An arginine in a glycine-rich loop, with several aspartates nearby, is the most distinctive residue of this site on a PqqD family protein. The binder is an antibody Fv. Every structure and outcome described here comes from a model's prediction rather than an experiment.

Target sequence: MSDPDREKPRTRGEVLCREVDDGFILYDPLTEKVHSLNSSAAYVWDCLDGRLSLAEIAESMQAFPGAGGRDLLRDVLDAVEGFRREGLLLPPDGEAAQRPG

Starting design: VH: QVQLQQPGAELVKPGTSMKLSCKASGYTFTSGYIHWVKQRPGQGLEWIGMIRPDTGFIKYNENFKSKATLTVDKSSSTAYMQFSSLTSEDSAVYYCVREEFEPKGFIYWLDYWGQGTTLTVSS VL: DIVLTQSPASLAVSLGQRATISCRASESVTYRGDIFMHWYQQKPGQPPKLLIFRGSNLNSGIPVRFSGSGSRTDFTLTINPVEADDVATYYCHQNYDSPETFGSGTKLEIK

Predicted complex (target, then binder):
């Protein structure tokens, strides 16, 4: 379980993010997979630069449409876990990288 | 198959407290919010609030904040709405509703509704 | 609070014809392509049932004769062709901002 006040995830640099007609896509050249994101997921993706904790990202989203009044930290954690399951993030400090399947 | 089981009807006296139940099955109870919605006879729908089952986090419609208390029991996969001091204005059908949401995002919609509990507050 | 104004309040349509139901939001419920407007059908004695989510996405099991369109403040639910099973009240719903709100409903009848 990640520590939302301490862990500062970072995206893999080779993953490409592009705006499309109704959202965003991520292209992962390692797996050759395309991942669709809505604008809120793309916002989270854009914040994963290794400098912001998950709690800080959640705090920055309070004014985001549809987010007001929800438990934003849990939602950010769930989005990041999704990215991690797809192998789109750099591994946490001290762990070896694994190729997503 | 997804189910949200609610008692069909409850008859109570004014001034009492009442707890409505909503037992979930057929999906992971902690995966999304449970919403509550009021519908008075022949009238539209009013959103009461929502609760996140895994944390107990709650957001209320301000109009219902002094009237209703939302809780969950994760061990029984049951959501509850408790009324303070009932009046005839509280007579309505009350729905519990499951949300579905976009993975990796914060966009959701109300995809499954319980059958509703008809609450009648009468002396 | 975002007010959703539905029109008409009631609508009588012949079998096989097109029904068009409008929902206007008091402020935009669209953000960068994401639409926070949803449509429900409520038949007498039943709970509401989700028809359309995020403006135009058809919920699983809903006939393709139901469609949604619109953006920002102006949204439309279209039923084409209308069938006898469509006698119901239709509600729009926004969750762009808290509190979530519903339209006052549009009753559809067969004439």
């Amino acid at each position: 379980m990640s520590d939302p006040d301490r862990e500062k995830p970072r995206t893999r640099g080779e993953v490409l993010c592009r705006e499309v007609d109704d959202g965003f896509i991520l292209y992962d050249p390692l797996t050759e997979k395309v991942h669709s994101l809505n604008s809120s997921a793309a916002y989270v993706w854009d914040c994963l630069d290794g400098r912001l904790s998950l709690a800080e990202i959640a705090e920055s989203m309070q004014a985001f449409p549809g987010a007001g009044g929800r438990d934003l930290l849990r939602d950010v954690l769930d989005a990041v876990e999704g990215f991690r399951r797809e192998g789109l993030l750099l591994p946490p400090d001290g762990e070896a990288a694994q190729r997503p399947g | 198959q997804v189910q949200l089981q609610q008692p069909g009807a409850e008859l109570v006296k004014p001034g009492t407290s009442m707890k409505l139940s909503c037992k979930a099955s057929g999906y992971t109870f902690t995966s999304g919010y449970i919403h509550w919605v009021k519908q008075r006879p022949g009238q539209g729908l009013e959103w009461i609030g929502m609760i996140r089952p895994d944390t107990g986090f709650i957001k209320y419609n301000e109009n219902f904040k002094s009237k209703a208390t939302l809780t969950v029991d994760k061990s029984s996969s049951t959501a509850y709405m408790q009324f303070s001091s009932l009046t005839s204005e509280d007579s309505a059908v009350y729905y519990c509703v499951r949300e579905e949401f976009e993975p990796k995002g914060f966009i959701y919609w109300l995809d499954y509704w319980g059958q509703g509990t008809t609450l009648t507050v009468s002396s | 609070d975002i007010v959703l104004t539905q029109s008409p309040a009631s609508l009588a349509v012949s079998l096989g014809q097109r029904a068009t139901i409008s929902c206007r939001a008091s402020e935009s419920v669209t953000y960068r392509g994401d639409i926070f407007m949803h449509w429900y059908q409520q038949k007498p004695g039943q709970p509401p049932k989700l028809l359309i989510f995020r403006g135009s996405n058809l919920n699983s099991g809903i006939p393709v004769r139901f469609s949604g369109s619109g953006s920002r403040t102006d949204f439309t639910l279209t039923i084409n062709p209308v069938e006898a099973d469509d006698v119901a009240t239709y509600y729009c719903h926004q969750n762009y901002d808290s509190p979530e709100t519903f339209g006052s409903g549009t009753k559809l009848e067969i004439k």

Numbering runs sequentially along each chain. Binder residues carry VH or VL, and residues without a prefix belong to the target. At the start, VH Glu99 forms a salt bridge with that arginine, Arg70, while VL aromatic rings meet Phe64 and Pro65. Each variant is made from the best design so far, called the reference, and compared with it.

What does VH Asp54Ser + VH Phe106Ile + VL Ser98Ile do to affinity? It sharply reduces predicted affinity. VH Phe106 lies against Ser40, Val44, Met61 and Asp75, whereas the other two original residues only graze the target. Losing the ring is the likeliest cause, but the variant cannot be placed reliably and the replacements come together.

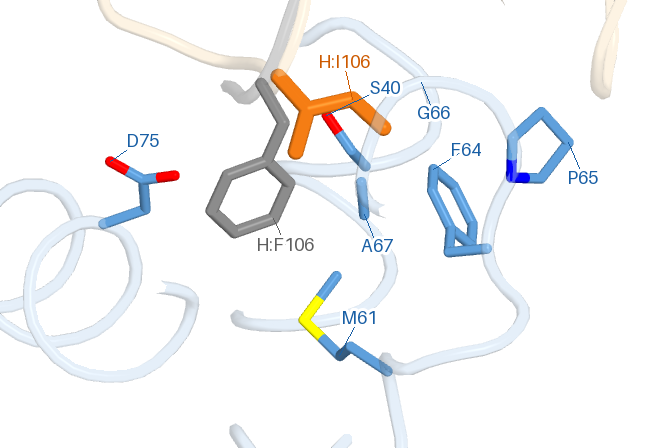
VH Phe106Ile is laid onto the reference pose near Ser40, Met61 and Asp75, with the old side chain gray, the new one orange and target residues blue. The close-ups each come from a single predicted structure, whose polar contacts are dashed; the description keeps to bonds found in a majority of the models.

Where does VH Phe101Tyr + VH Tyr108Asp stand relative to the reference? It is ahead in predicted binding and becomes the new reference. VH Phe101 has no stable contact, but the tyrosine, with its added hydroxyl, meets Asp78 and hydrogen bonds to it. VH 108 trades packing against Arg70 for a hydrogen bond to Asn38. The pose shifts, and VH Tyr33 gains a bond to Asp75. Either replacement, or both, may be responsible.

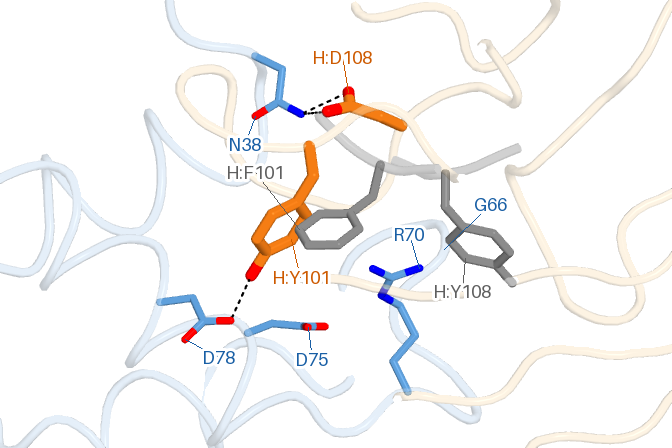
VH Phe101Tyr + VH Tyr108Asp is shown with Asn38, Arg70, Asp75 and Asp78.

Does binding rise after VH Tyr33Lys + VH Tyr101Met? No, it is predicted to fall steeply. The two tyrosines supply hydrogen bonds to Asp75, Asp78 and the Asp71 backbone. A lysine might also be repelled by Arg70, although there is no dependable pose in which to check this.

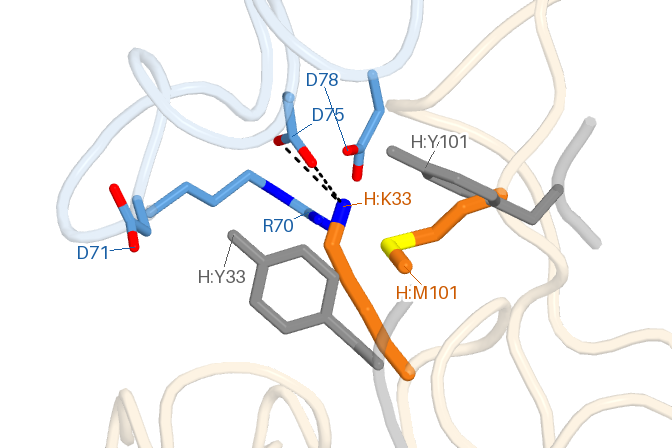
VH Tyr33Lys + VH Tyr101Met is shown with Arg70, Asp71, Asp75 and Asp78.

Is VL Tyr31Glu deleterious to binding? Yes, severely so in the prediction. The tyrosine rests against Phe64 and Pro65, while glutamate keeps only Pro65. This nonpolar patch probably suits a broad ring better than a charged group that prefers water.

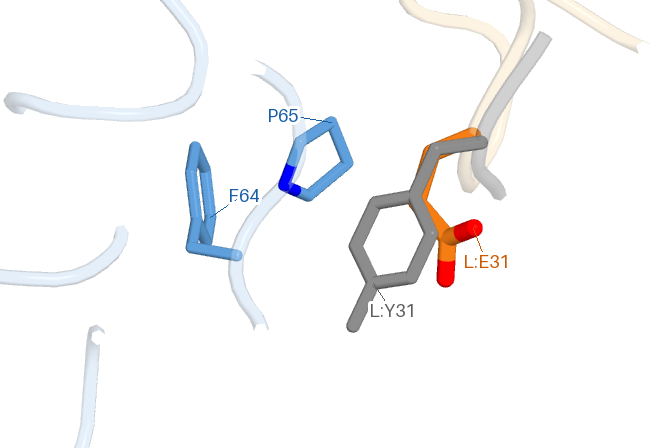
VL Tyr31Glu appears beside Phe64 and Pro65.

Should we worry about what VH Phe57Asn does to binding? No, it is expected to enhance it, and this variant becomes the reference. The phenylalanine lies across Gly69, Arg70 and Asp71; asparagine keeps contact with Asp71 and hydrogen bonds to its backbone. A small polar group seems to suit this loop, even though VH Tyr33 lets go of Asp75 and VH Arg52 loses packing against Asp71.

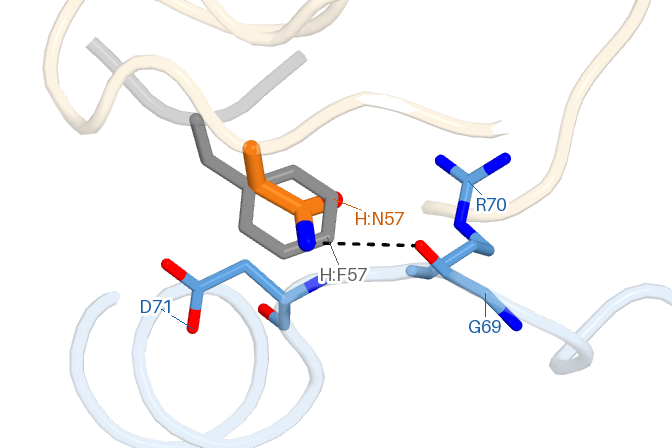
VH Phe57Asn appears beside Gly69, Arg70 and Asp71.

What does VH Ile107Leu + VL Phe36Thr do to affinity? It reduces computed affinity. The leucine keeps most of the isoleucine's neighbours, exchanging Ala67 for Ser40, but the threonine loses the ring's contact with Pro65. VL Asp34 also loses a hydrogen bond to Ser39. The VL losses may explain the decline, though neither replacement is tested alone.

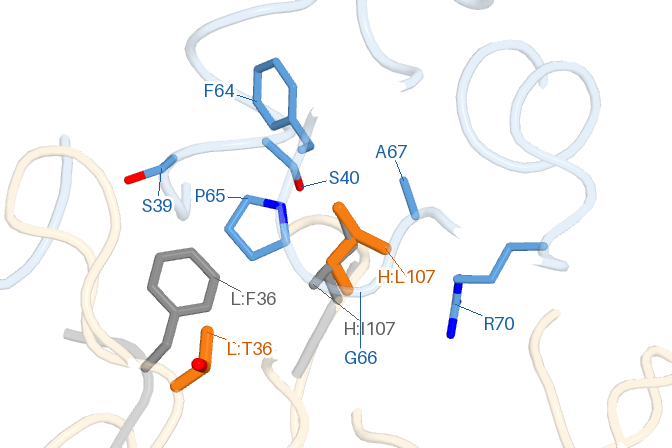
VH Ile107Leu + VL Phe36Thr is shown with Ser39, Ser40, Phe64, Pro65 and Ala67.

Where does VH Pro103Ile + VH Phe106Tyr stand against the reference? Its modelled binding is far behind. Where the proline only brushes the target, isoleucine reaches His35, Ser36, Leu37, Gly82 and Phe83. At VH 106, however, tyrosine leaves Val44 and Ala79 for Arg70 and Leu72. Its hydroxyl may fit poorly in the phenylalanine's largely nonpolar seat, and the added contacts do not rescue the pair.

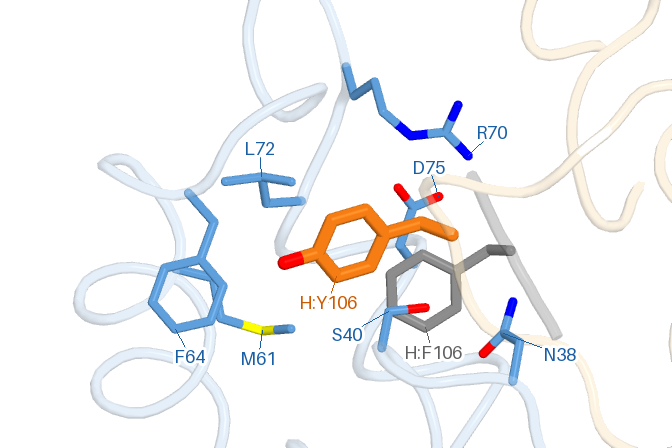
VH Phe106Tyr is shown among Ser40, Met61, Arg70, Leu72 and Asp75.

Does binding rise after VH Ile58Leu + VH Phe106Gly? No, the prediction is a large fall. VH Ile58 hardly reaches Gly69, while glycine at VH 106 removes the whole side chain that meets Val44, Met61 and Ala79. That emptied space is the more plausible cause, but no reliable pose emerges.

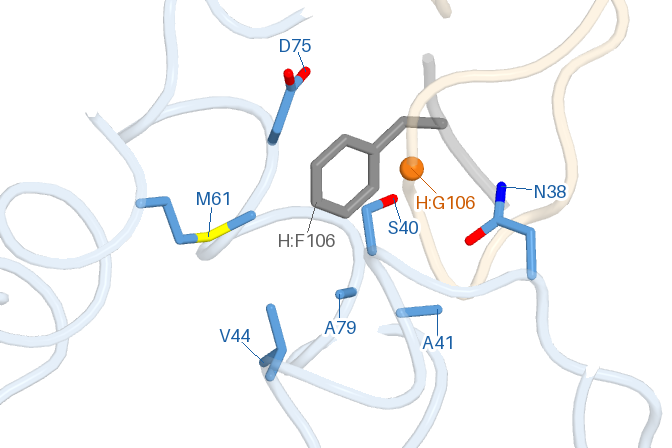
VH Phe106Gly is shown with Ser40, Val44, Met61 and Ala79.

Is VH Phe106Tyr + VH Asp108Thr deleterious to binding? Yes, it is predicted to be strongly deleterious. The tyrosine again leaves Val44 and Ala79, this time bonding to the Pro65 backbone, and the threonine bonds to Arg70 instead of Asn38. The pose shifts, and the salt bridge from VH Arg52 to Asp78 breaks. Both replacements could contribute.

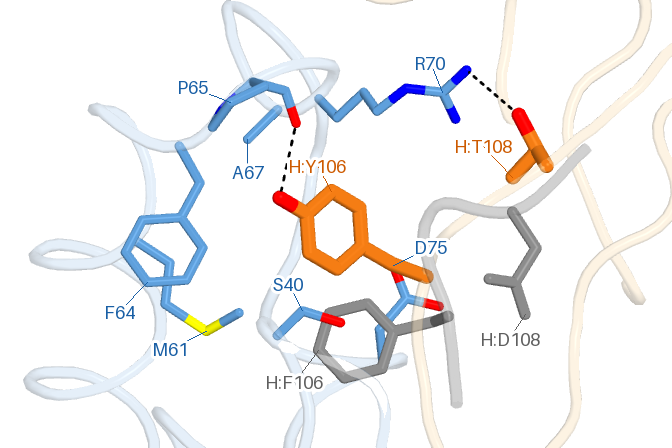
VH Phe106Tyr + VH Asp108Thr is shown with Ser40, Met61, Pro65 and Arg70.

Should we worry about what VH Asp108Ser + VL Phe36Ile does to binding? Yes, binding is predicted to worsen greatly. The isoleucine still touches Pro65, but the serine, like threonine, turns from Asn38 to Arg70. The backbone of VH Phe106 also loses its bond to Asn38, suggesting that a looser hold on this asparagine is part of the cost.

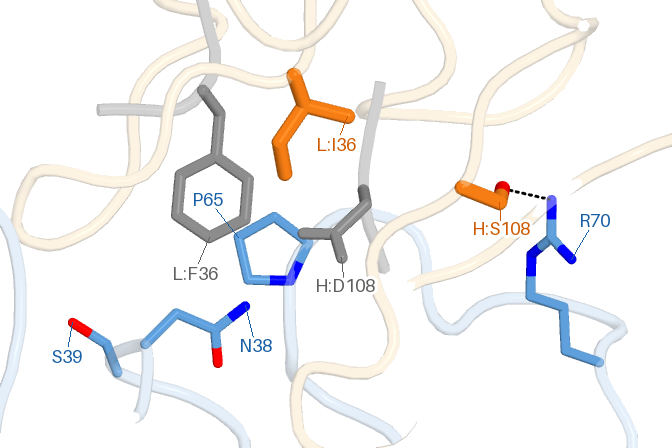
VH Asp108Ser + VL Phe36Ile is shown with Asn38, Ser39, Pro65 and Arg70.

What does VH Tyr101Phe + VL Asp34Leu do to affinity? It greatly lowers modelled affinity. Without its hydroxyl, VH 101 loses Asp78, and VL 34 gives up hydrogen bonding to Ser39 while gaining contact with Phe24 and Phe64. The extra nonpolar packing apparently cannot repay these polar losses, whose separate costs are unknown.

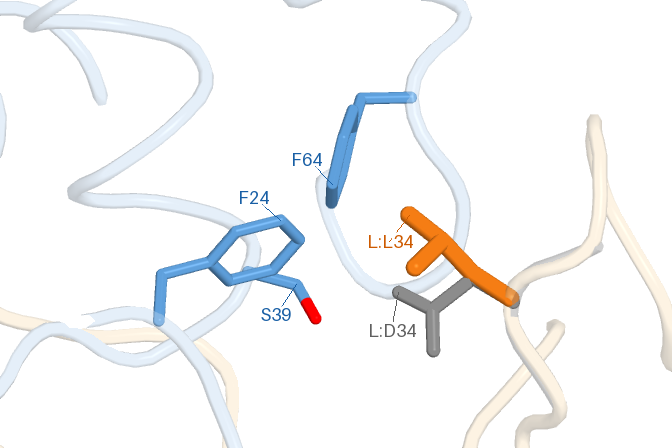
VL Asp34Leu is shown with Phe24, Ser39 and Phe64, with the reference laid onto the variant's pose.

Where does VH Asp108Gln stand relative to the reference? It is far behind in predicted binding. The longer, neutral side chain leaves Asn38 to lie against Arg70 and hydrogen bond to it. VH Arg52, VH Thr55 and VH Lys59 also lose contacts. This replacement isolates VH 108, where aspartate's short reach and negative charge may together keep the wider interface aligned.

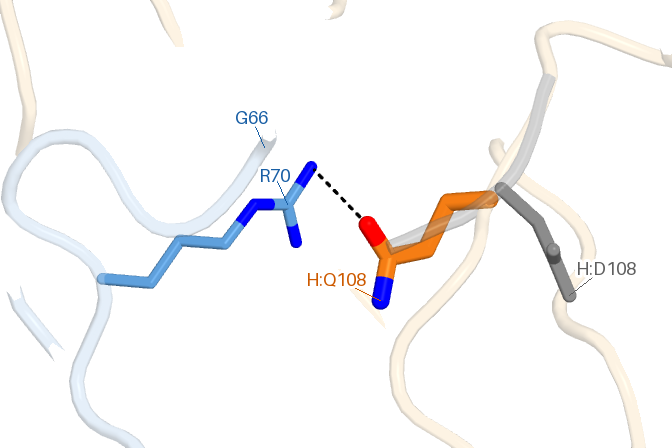
VH Asp108Gln is shown with Gly66 and Arg70, with the reference laid onto the variant's pose.

Does binding rise after VH Glu99Asp + VL Tyr96Ile? No, computed binding drops sharply. The isoleucine preserves both the Pro65 contact and the backbone bond to Gly66. The aspartate, one carbon shorter than glutamate, loses the salt bridge to Arg70. Reach therefore seems to matter at VH 99, though the missing VL ring may also count.

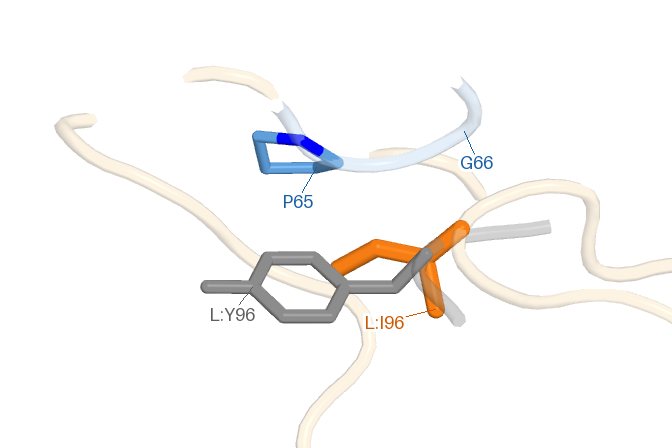
VL Tyr96Ile appears beside Pro65 and Gly66.

Is VH Phe106His deleterious to binding? Yes, the predicted loss is large. The variant has no trustworthy pose, but this lone replacement shows that the position matters in itself. Histidine is aromatic yet smaller and more polar, so the surface around Val44, Met61 and Ala79 appears to need a hydrophobic ring.

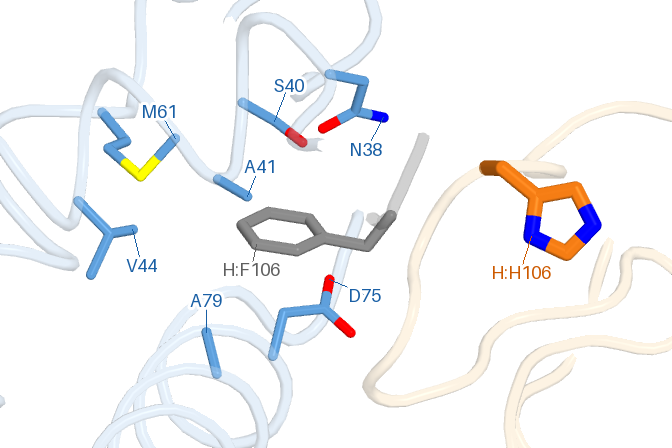
VH Phe106His is laid onto the reference pose near Ser40, Val44, Met61 and Ala79.

Should we worry about what VH Gly105Ser + VL Arg54His does to binding? Yes, binding is expected to be much weaker. The serine, like the glycine, only skims the target, while the histidine loses the arginine's contact with Asn38. VH Asp108 gains a salt bridge to Arg70 as VH Arg52 loses one to Asp78. These mixed changes do not readily explain so large a drop.

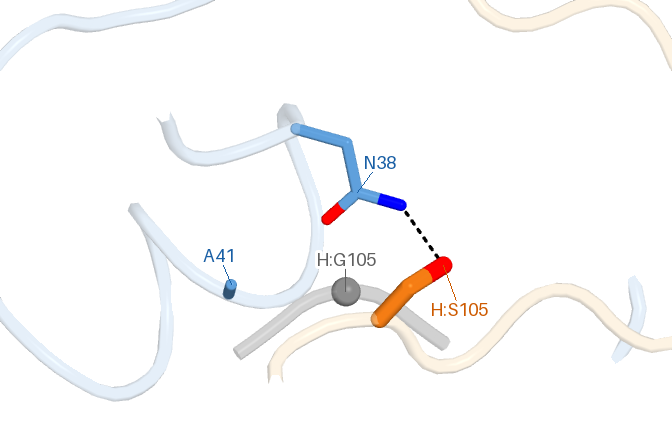
VH Gly105Ser appears beside Asn38 and Ala41.

What does VH Ile107Thr + VL Asn59Ala do to affinity? It reduces predicted affinity. The isoleucine spans Phe64, Gly66, Ala67 and Arg70, of which the smaller, more polar threonine keeps only Gly66. VH Phe106 also slips off Val44. VL 59 has no lasting contact in either form, so the VH replacement is the likelier cause.

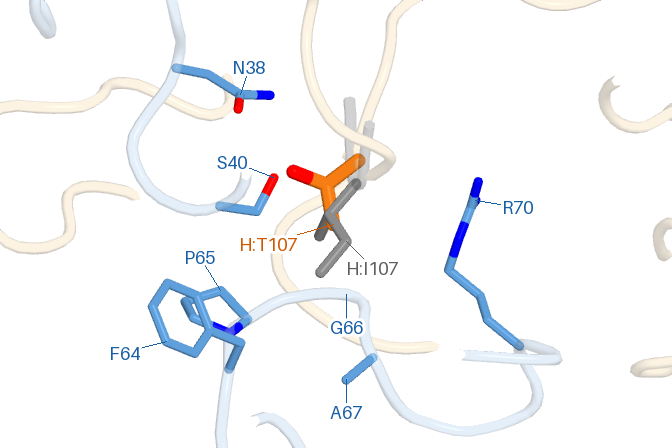
VH Ile107Thr is shown with Phe64, Gly66, Ala67 and Arg70.

Where does VH Thr55Ser + VH Lys104Pro + VL Asn57His stand against the reference? It is ahead in predicted binding and becomes the reference. The serine keeps the bond to Asp71 but loses contact with Arg74. The proline gives up Leu37, Gly82 and a salt bridge to Glu86, settling against Ala41, Ala79 and Phe83 and perhaps stiffening its loop. The histidine turns a glancing contact with Asp22 into a hydrogen bond, and VH Tyr33 regains Asp75. The credit cannot be divided among the replacements.

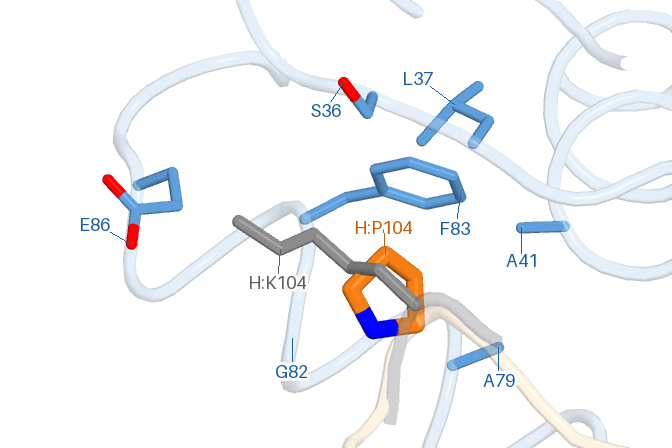
VH Lys104Pro is shown with Leu37, Ala41, Ala79, Phe83 and Glu86.

This variant is the best overall, with predicted binding far better than the start. It carries VH Thr55Ser + VH Phe57Asn + VH Phe101Tyr + VH Lys104Pro + VH Tyr108Asp + VL Asn57His.

Final design: VH: QVQLQQPGAELVKPGTSMKLSCKASGYTFTSGYIHWVKQRPGQGLEWIGMIRPDSGNIKYNENFKSKATLTVDKSSSTAYMQFSSLTSEDSAVYYCVREEYEPPGFIDWLDYWGQGTTLTVSS VL: DIVLTQSPASLAVSLGQRATISCRASESVTYRGDIFMHWYQQKPGQPPKLLIFRGSHLNSGIPVRFSGSGSRTDFTLTINPVEADDVATYYCHQNYDSPETFGSGTKLEIK

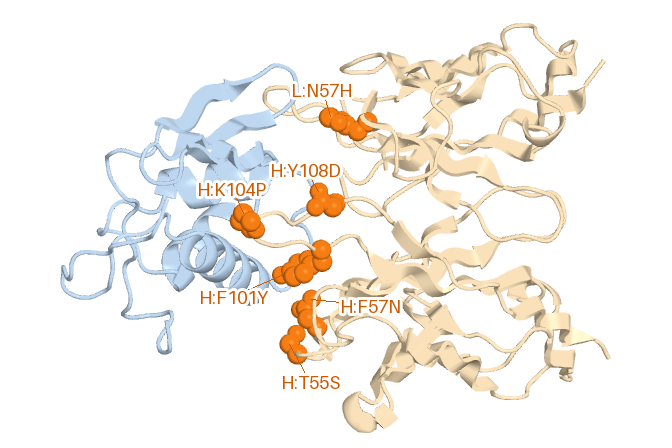
The final complex shows the target in pale blue, the binder in pale orange and side chains that differ from the start as orange spheres.

Against this target, the predictions favor a hydrophobic centre bordered by well-placed polar groups. Single replacements give the clearest support to phenylalanine at VH 106 against Val44, Met61 and Ala79, tyrosine at VL 31 over Phe64 and Pro65, aspartate at VH 108 facing Asn38, and asparagine at VH 57 beside Asp71.

Combined replacements suggest keeping tyrosines at VH 33 and VH 101 for Asp75 and Asp78, glutamate at VH 99 to reach Arg70, and aspartate at VL 34 for Ser39, with nonpolar packing from VH Pro104 and VH Ile107. The predictions argue against shrinking VH Phe106 or making it more polar, putting a neutral residue at VH 108, placing an acid at VL 31, and trading established hydrogen bonds for more nonpolar contact.